Side-chain changes in a minibinder against a DUF4265 domain-containing protein

The surface we are looking at runs from an exposed strand, across several loops and a patch of hydrophobic side chains, to a helix bearing aromatic and acidic residues. It belongs to our target, a DUF4265 domain-containing protein from Gammaproteobacteria, and a 74-residue minibinder covers it with a short strand and three helices.

Here is the target: MSELVKIRIELPPENILNASSETLWAKPLGKGLFKLQNSPFGAYGYSFEDVVIADDNEVPTVLGVHENSGHSTYRILLKDGILNTDEFSQAWGELESIGCTYEGSQSKLLAIDVPADTDIFHAYKLLEAGEEAELWEFEEAKCAHNIEA

And here is the starting binder: QLLGDFDYDDFQRKVQRVAAGDDASAEDAARRREDEAWLERLYAIVRAPHRAIPEEERERQRRRRGVKSGRRRR

Nothing here is measured; every structure and outcome is a computed prediction. Each design makes one mutation in the template, meaning the best binder so far, and the mutation is carried forward only when the prediction improves.

Design 1. We begin with Tyr43Gln, in the binder's second helix. The tyrosine hydrogen-bonds to target Ser107 and to the backbone of target Lys108, and also rests against that lysine. This design is predicted to bind far worse. Glutamine still touches Lys108 but makes neither hydrogen bond, probably because it cannot place a polar group as far out as the ring does.

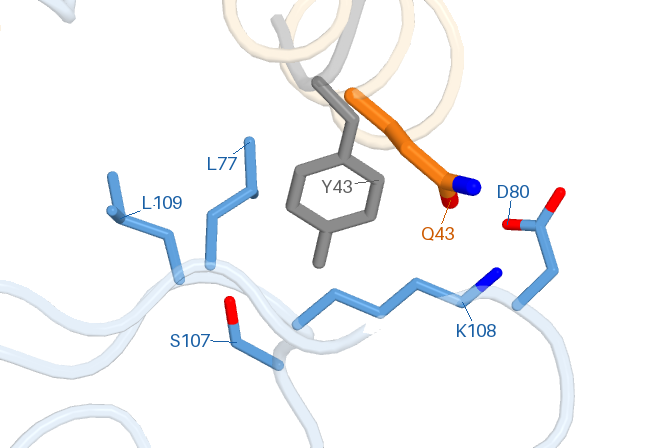
Tyr43Gln, with the old side chain in gray, the new one in orange, and target residues including Ser107 and Lys108 in blue. Here and below, any dashes link polar atoms that lie close in one sampled model; the text goes by what most predictions agree on, which may be fewer bonds.

Design 2. Phe6His sits in the binder's strand, where the backbone pairs with target Ser21 and Thr23 and the ring lies against target Leu17, Glu22 and Phe41. Predicted binding is far worse, and the binder cannot be placed reliably. Histidine may be too polar for this largely hydrophobic spot.

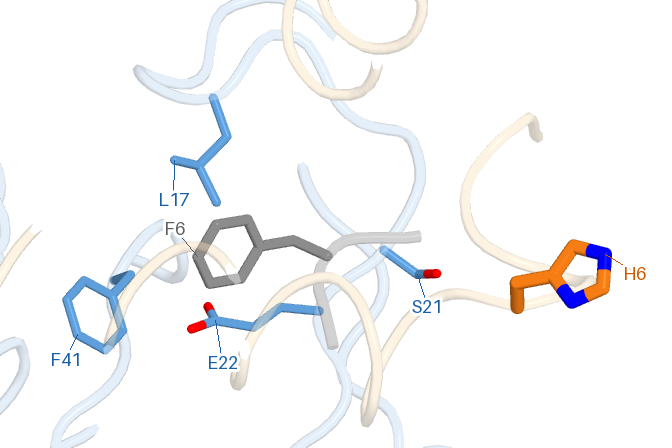
Phe6His laid onto the template's pose, with target Leu17, Ser21, Glu22 and Phe41.

Design 3. At the binder's N-terminus, Gln1Tyr replaces a residue whose backbone hydrogen-bonds to that of target Asn18. The prediction hardly moves. Tyrosine gives up that bond and leans on target Pro13, Asn18, Ala19 and Ser20, perhaps an even trade at a mobile chain end.

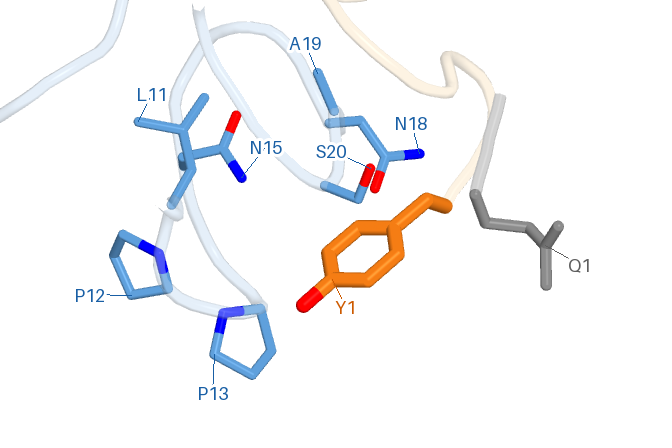
Gln1Tyr beside target Pro13, Asn18, Ala19 and Ser20.

Design 4. Tyr43Leu takes us back to the tyrosine that bonds to target Ser107 and Lys108. With leucine, the binder is predicted to bind far worse, and no dependable pose emerges. Since both a polar and a hydrophobic replacement fall short, the site likely needs the ring and hydroxyl together.

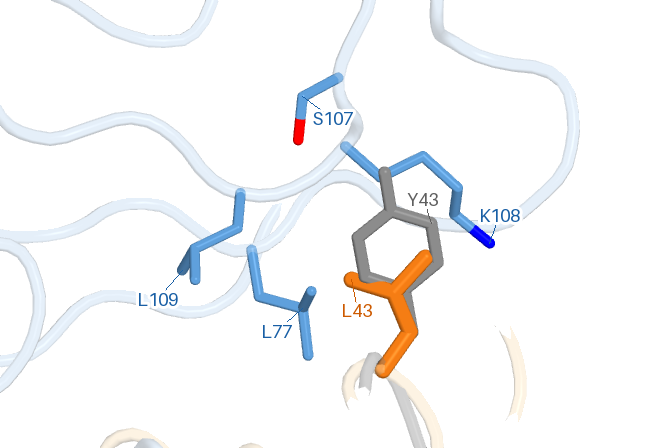
Tyr43Leu among target Leu77, Ser107, Lys108 and Leu109.

Design 5. Ile45Arg changes a second-helix residue that touches target Asn18. It is predicted to bind about as well as the template. Arginine keeps the contact, although the pose shifts and binder Arg58 loses its bonds to target Glu128, Glu131 and Phe138. That suggests neither the isoleucine nor those distant bonds are essential.

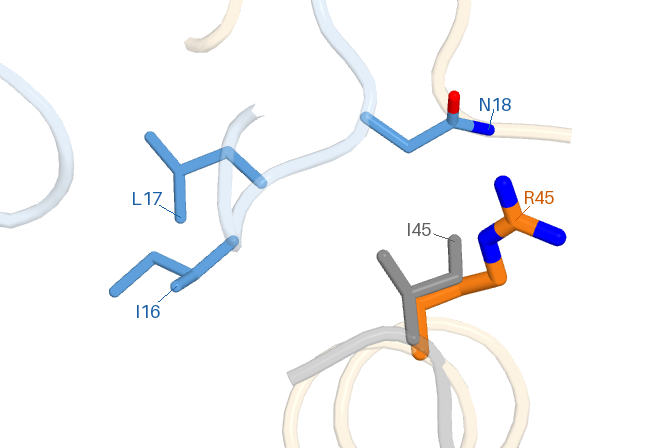
Ile45Arg next to target Ile16, Leu17 and Asn18.

Design 6. In the binder's first helix, Phe11Ile removes a ring that sits against target Phe41 and Ser107. The result is far worse predicted binding. We have no trustworthy pose to inspect, but a shorter, branched side chain plausibly fails to reach across to the target's ring.

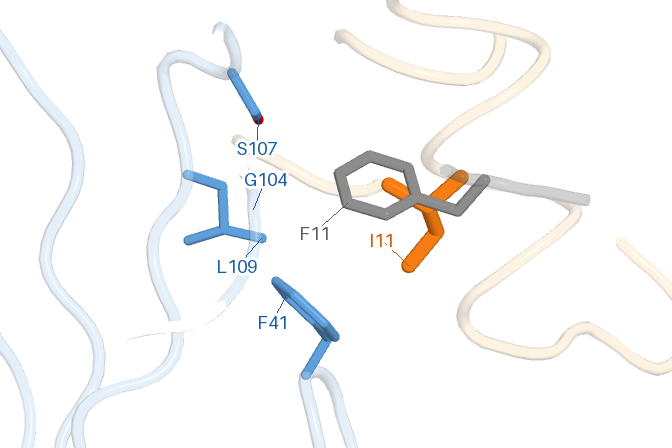
Phe11Ile with target Phe41, Gly104, Ser107 and Leu109.

Design 7. Val46Ile adds one carbon to a second-helix residue nestled among target Ile16, Leu77 and Leu109. Predicted binding stays level. Isoleucine keeps both leucine contacts and exchanges target Ile16 for Leu17, so this hydrophobic patch seems to accommodate either side chain.

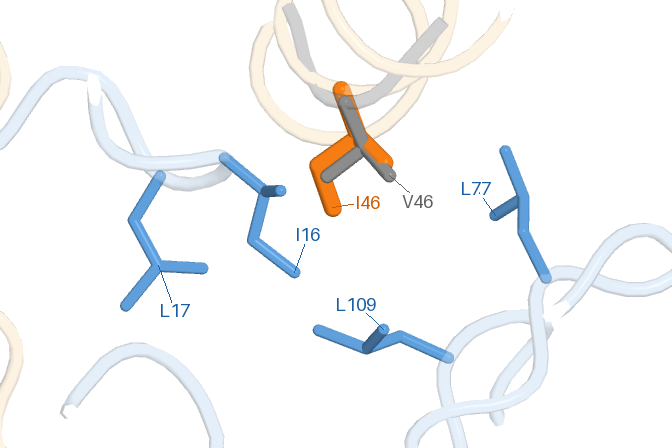
Val46Ile among target Ile16, Leu17, Leu77 and Leu109.

Design 8. Phe6Leu revisits the strand residue that contacts target Leu17, Glu22 and Phe41. This one is predicted to bind worse. The backbone pairing and the Glu22 contact survive, but Leu17 and Phe41 go untouched, and the binder's third helix loosens its contact too. The drop is smaller than with histidine, which suggests that hydrophobicity helps and that the full ring helps more.

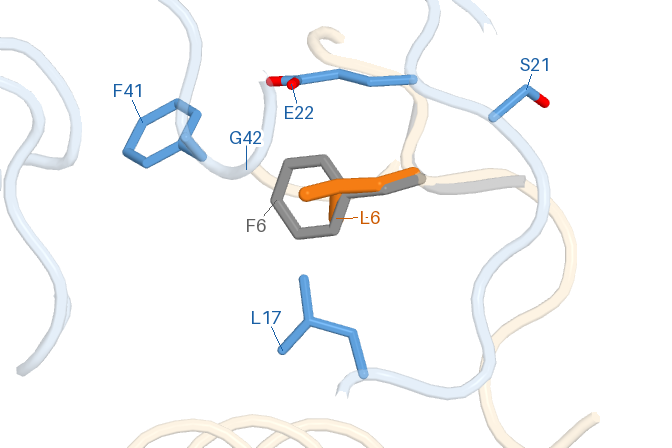
Phe6Leu facing target Leu17, Glu22 and Phe41.

Design 9. Arg51Val shortens a second-helix side chain that lies against target Ile16. We see no clear change in predicted binding. Valine only grazes target Glu14, Asn15 and Ile16, and some of the binder's third-helix contacts lapse, so the arginine's packing apparently contributes little.

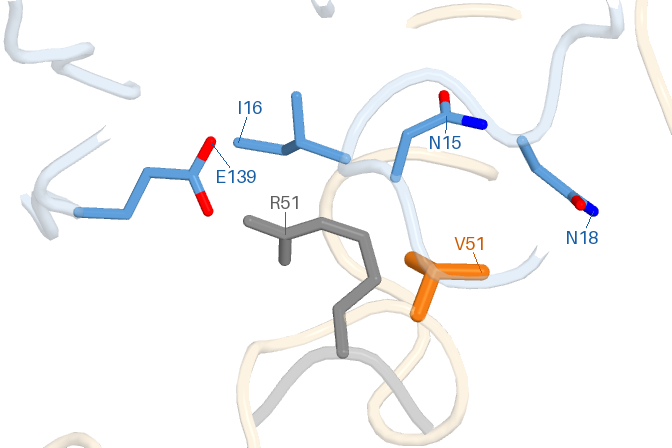
Arg51Val near target Asn15, Ile16, Asn18 and Glu139.

Design 10. Phe11His puts a different ring where phenylalanine meets target Phe41 and Ser107. The design is predicted to bind far worse, and its placement is uncertain. Taken with the isoleucine result, this points to a need for a side chain that is both aromatic and hydrophobic.

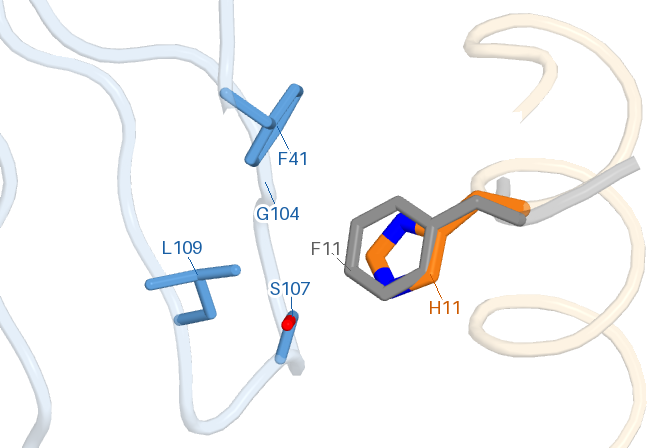
Phe11His with target Phe41, Gly104, Ser107 and Leu109.

Design 11. Leu3Ser lies in the binder's opening loop, where leucine touches target Ala19 and makes backbone hydrogen bonds with target Asn18 and Ser20. The two versions are predicted to bind much alike. Serine merely brushes Asn18, so this end of the loop probably carries little of the interface.

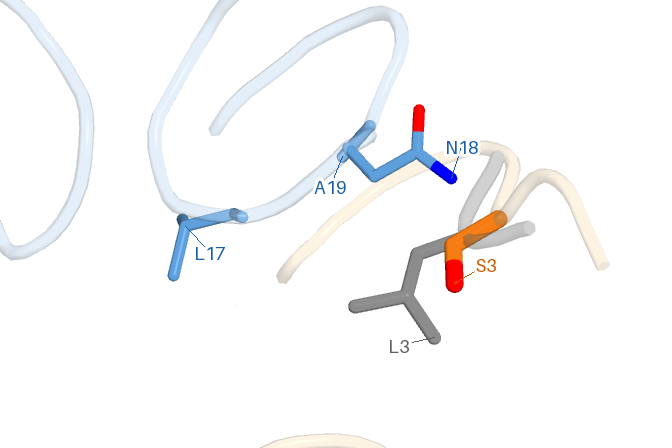
Leu3Ser beside target Leu17, Asn18 and Ala19.

Design 12. In the binder's third helix, Val67Trp enlarges a residue that contacts target Lys125. Modelled binding is about the same. Tryptophan finds no lasting partner. Binder Ala52 and Gln61 pick up target Glu14 and Glu140, respectively, while binder Arg58 loses its salt bridges and hydrogen bond, and these changes may cancel.

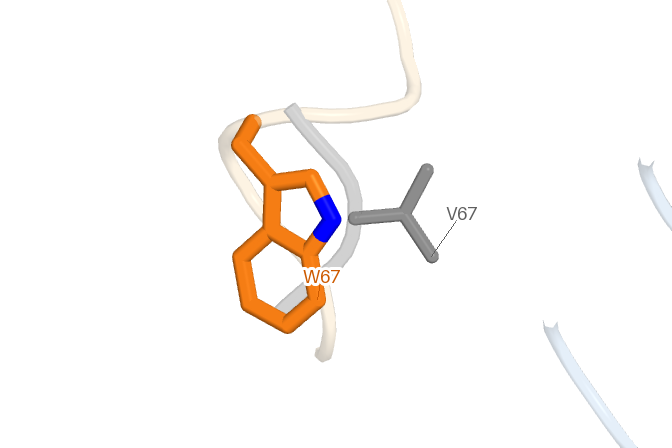
Val67Trp, with the old binder laid onto the new pose and no target residue near enough to draw.

Design 13. Arg65Tyr, also in the third helix, replaces an arginine that forms a salt bridge with target Glu140 and lies along target Phe121, Tyr124 and Cys143. The design is predicted to bind better, and it becomes the template. Tyrosine hydrogen-bonds to target Tyr74 and Glu140 while fitting against target Phe121, Tyr124 and Ile147. Nearby, binder Arg64 takes up a salt bridge with Glu140, and binder Val67 meets target Glu128. A rigid ring with a polar tip seems well suited to this aromatic pocket.

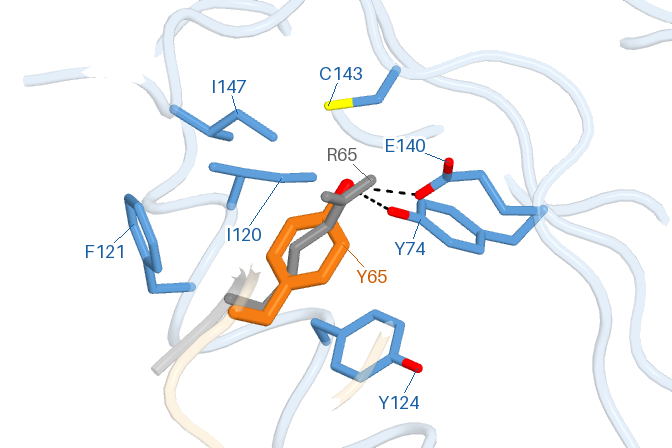
Arg65Tyr among target Tyr74, Phe121, Tyr124, Glu140 and Ile147.

Design 14. With Tyr65 in place, Asp7Glu lengthens a binder strand residue that forms a salt bridge with target Lys6 and touches target Thr23. Predicted binding holds steady. Glutamate keeps both interactions, presumably because the flexible lysine can meet either acid.

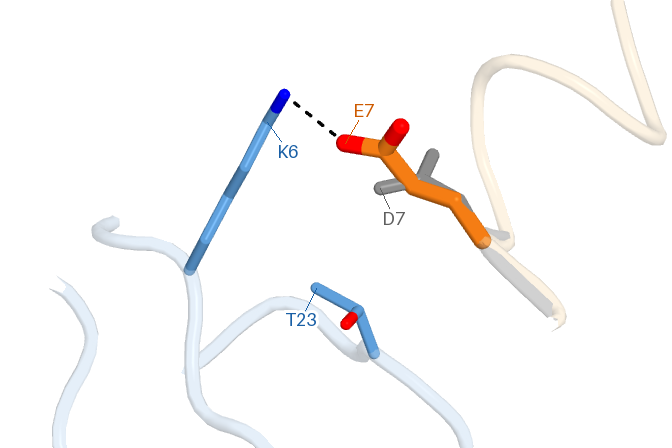
Asp7Glu with target Lys6 and Thr23.

Design 15. Leu2Gln alters the binder's opening loop where it rests on target Asn18. This makes little difference to the prediction. Glutamine touches both Asn18 and its neighbour Ala19, and binder Arg51 gains a contact with target Asn15. The position does not appear to need a hydrophobic residue.

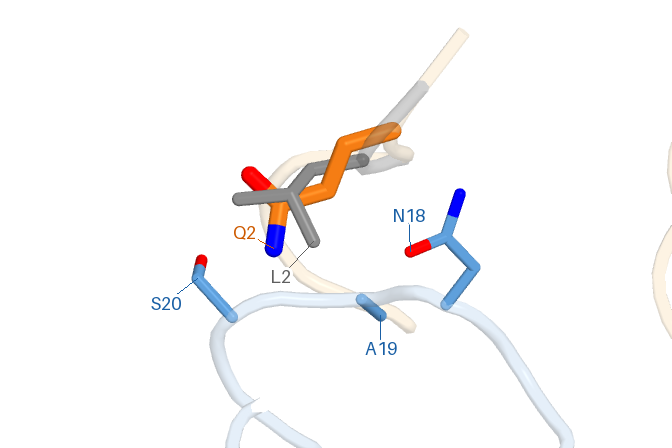
Leu2Gln alongside target Asn18, Ala19 and Ser20.

Design 16. Arg62Lys changes a third-helix residue that lies against target Glu128 and forms a salt bridge with it. The design is predicted to bind about equally well. Lysine makes the same contacts, so either positive side chain seems to serve.

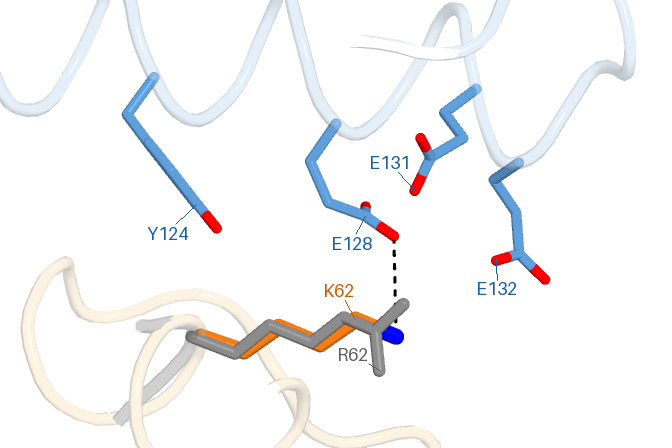
Arg62Lys near target Tyr124, Glu128 and Glu131.

Design 17. Gly4Ser adds a side chain just before the binder's strand, where the backbone hydrogen-bonds to target Ser20 and Ser21. Computed binding is essentially unchanged. The pairing between backbones persists, and it probably matters more than the presence of a small side chain.

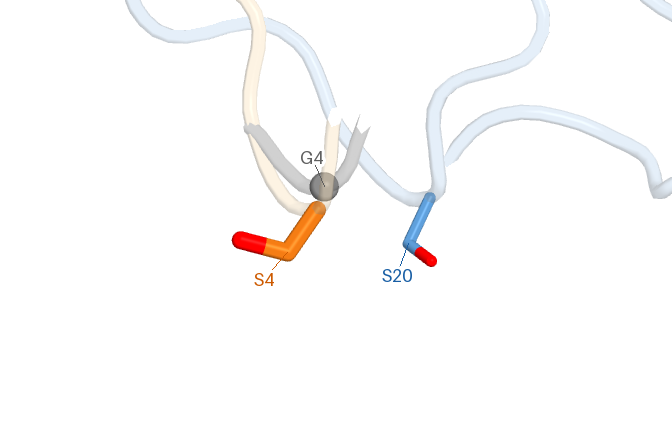
Gly4Ser next to target Ser20.

Design 18. Tyr8Arg falls in the binder's first helix. On the target, the tyrosine touches Leu24, Trp25, Asn38 and Phe41, hydrogen-bonds to Glu103, and pairs with the backbone of Thr23. Predicted binding comes out about level. Arginine stays against Asn38 and Phe41, forms salt bridges with target Glu22 and Glu103, and hydrogen-bonds to Asn38 and the backbone of target Ser39. Binder Leu3 and Gln12 also gain hydrogen bonds. The new polar interactions may make up for the lost ring.

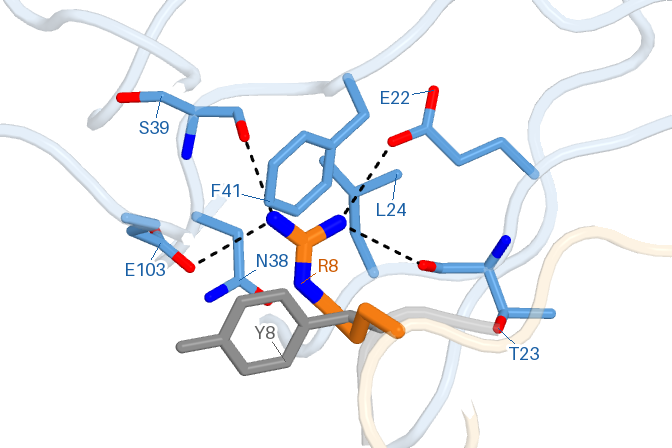
Tyr8Arg among target Glu22, Asn38, Ser39, Phe41 and Glu103.

Design 19. Pro49Lys replaces a second-helix proline that has no consistent contact with the target. With lysine the design is predicted to bind better, and the mutation is kept. The new side chain forms a salt bridge with target Glu14 and lies along target Asn15 and Ile16. Binder His50 now reaches target Phe138 and Glu139, and binder Tyr43 reaches target Leu77. The charge pair is a likely contributor, though removing proline may also let the neighbouring backbone settle.

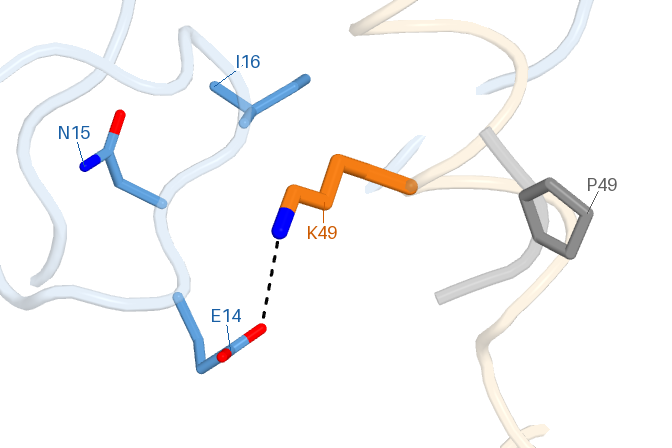
Pro49Lys, with the old binder laid onto the new pose, beside target Glu14, Asn15 and Ile16.

The best design overall therefore carries Arg65Tyr and Pro49Lys. It is predicted to bind far better than the starting binder, and its interface is modelled with confidence.

Here is its sequence: QLLGDFDYDDFQRKVQRVAAGDDASAEDAARRREDEAWLERLYAIVRAKHRAIPEEERERQRRRYGVKSGRRRR

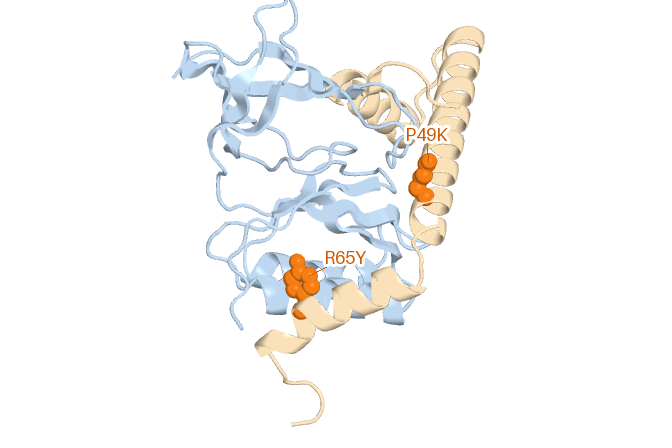
The whole final complex, with the target in pale blue, the binder in pale orange, and the side chains from Pro49Lys and Arg65Tyr as orange spheres.

So what does this target want from a binder? The predictions favor aromatic anchors, alongside a strand that pairs with target Ser21 and Thr23. Binder positions 6 and 11 do best with phenylalanine, both meeting target Phe41, and position 43 with a tyrosine that can bond to target Ser107 and Lys108. They also favor tyrosine at binder position 65, against target Phe121 and Tyr124, and lysine at position 49, within reach of target Glu14.

Other binder positions offer a choice. The models accept valine or isoleucine at 46, either acid at 7, arginine or lysine at 62, and tyrosine or arginine at 8. The mutations tried in the opening loop and at 45, 51 and 67 change little. What the predictions tell us to avoid is trading the rings at 6, 11 and 43 for smaller aliphatic or more polar side chains, including histidine in place of either phenylalanine.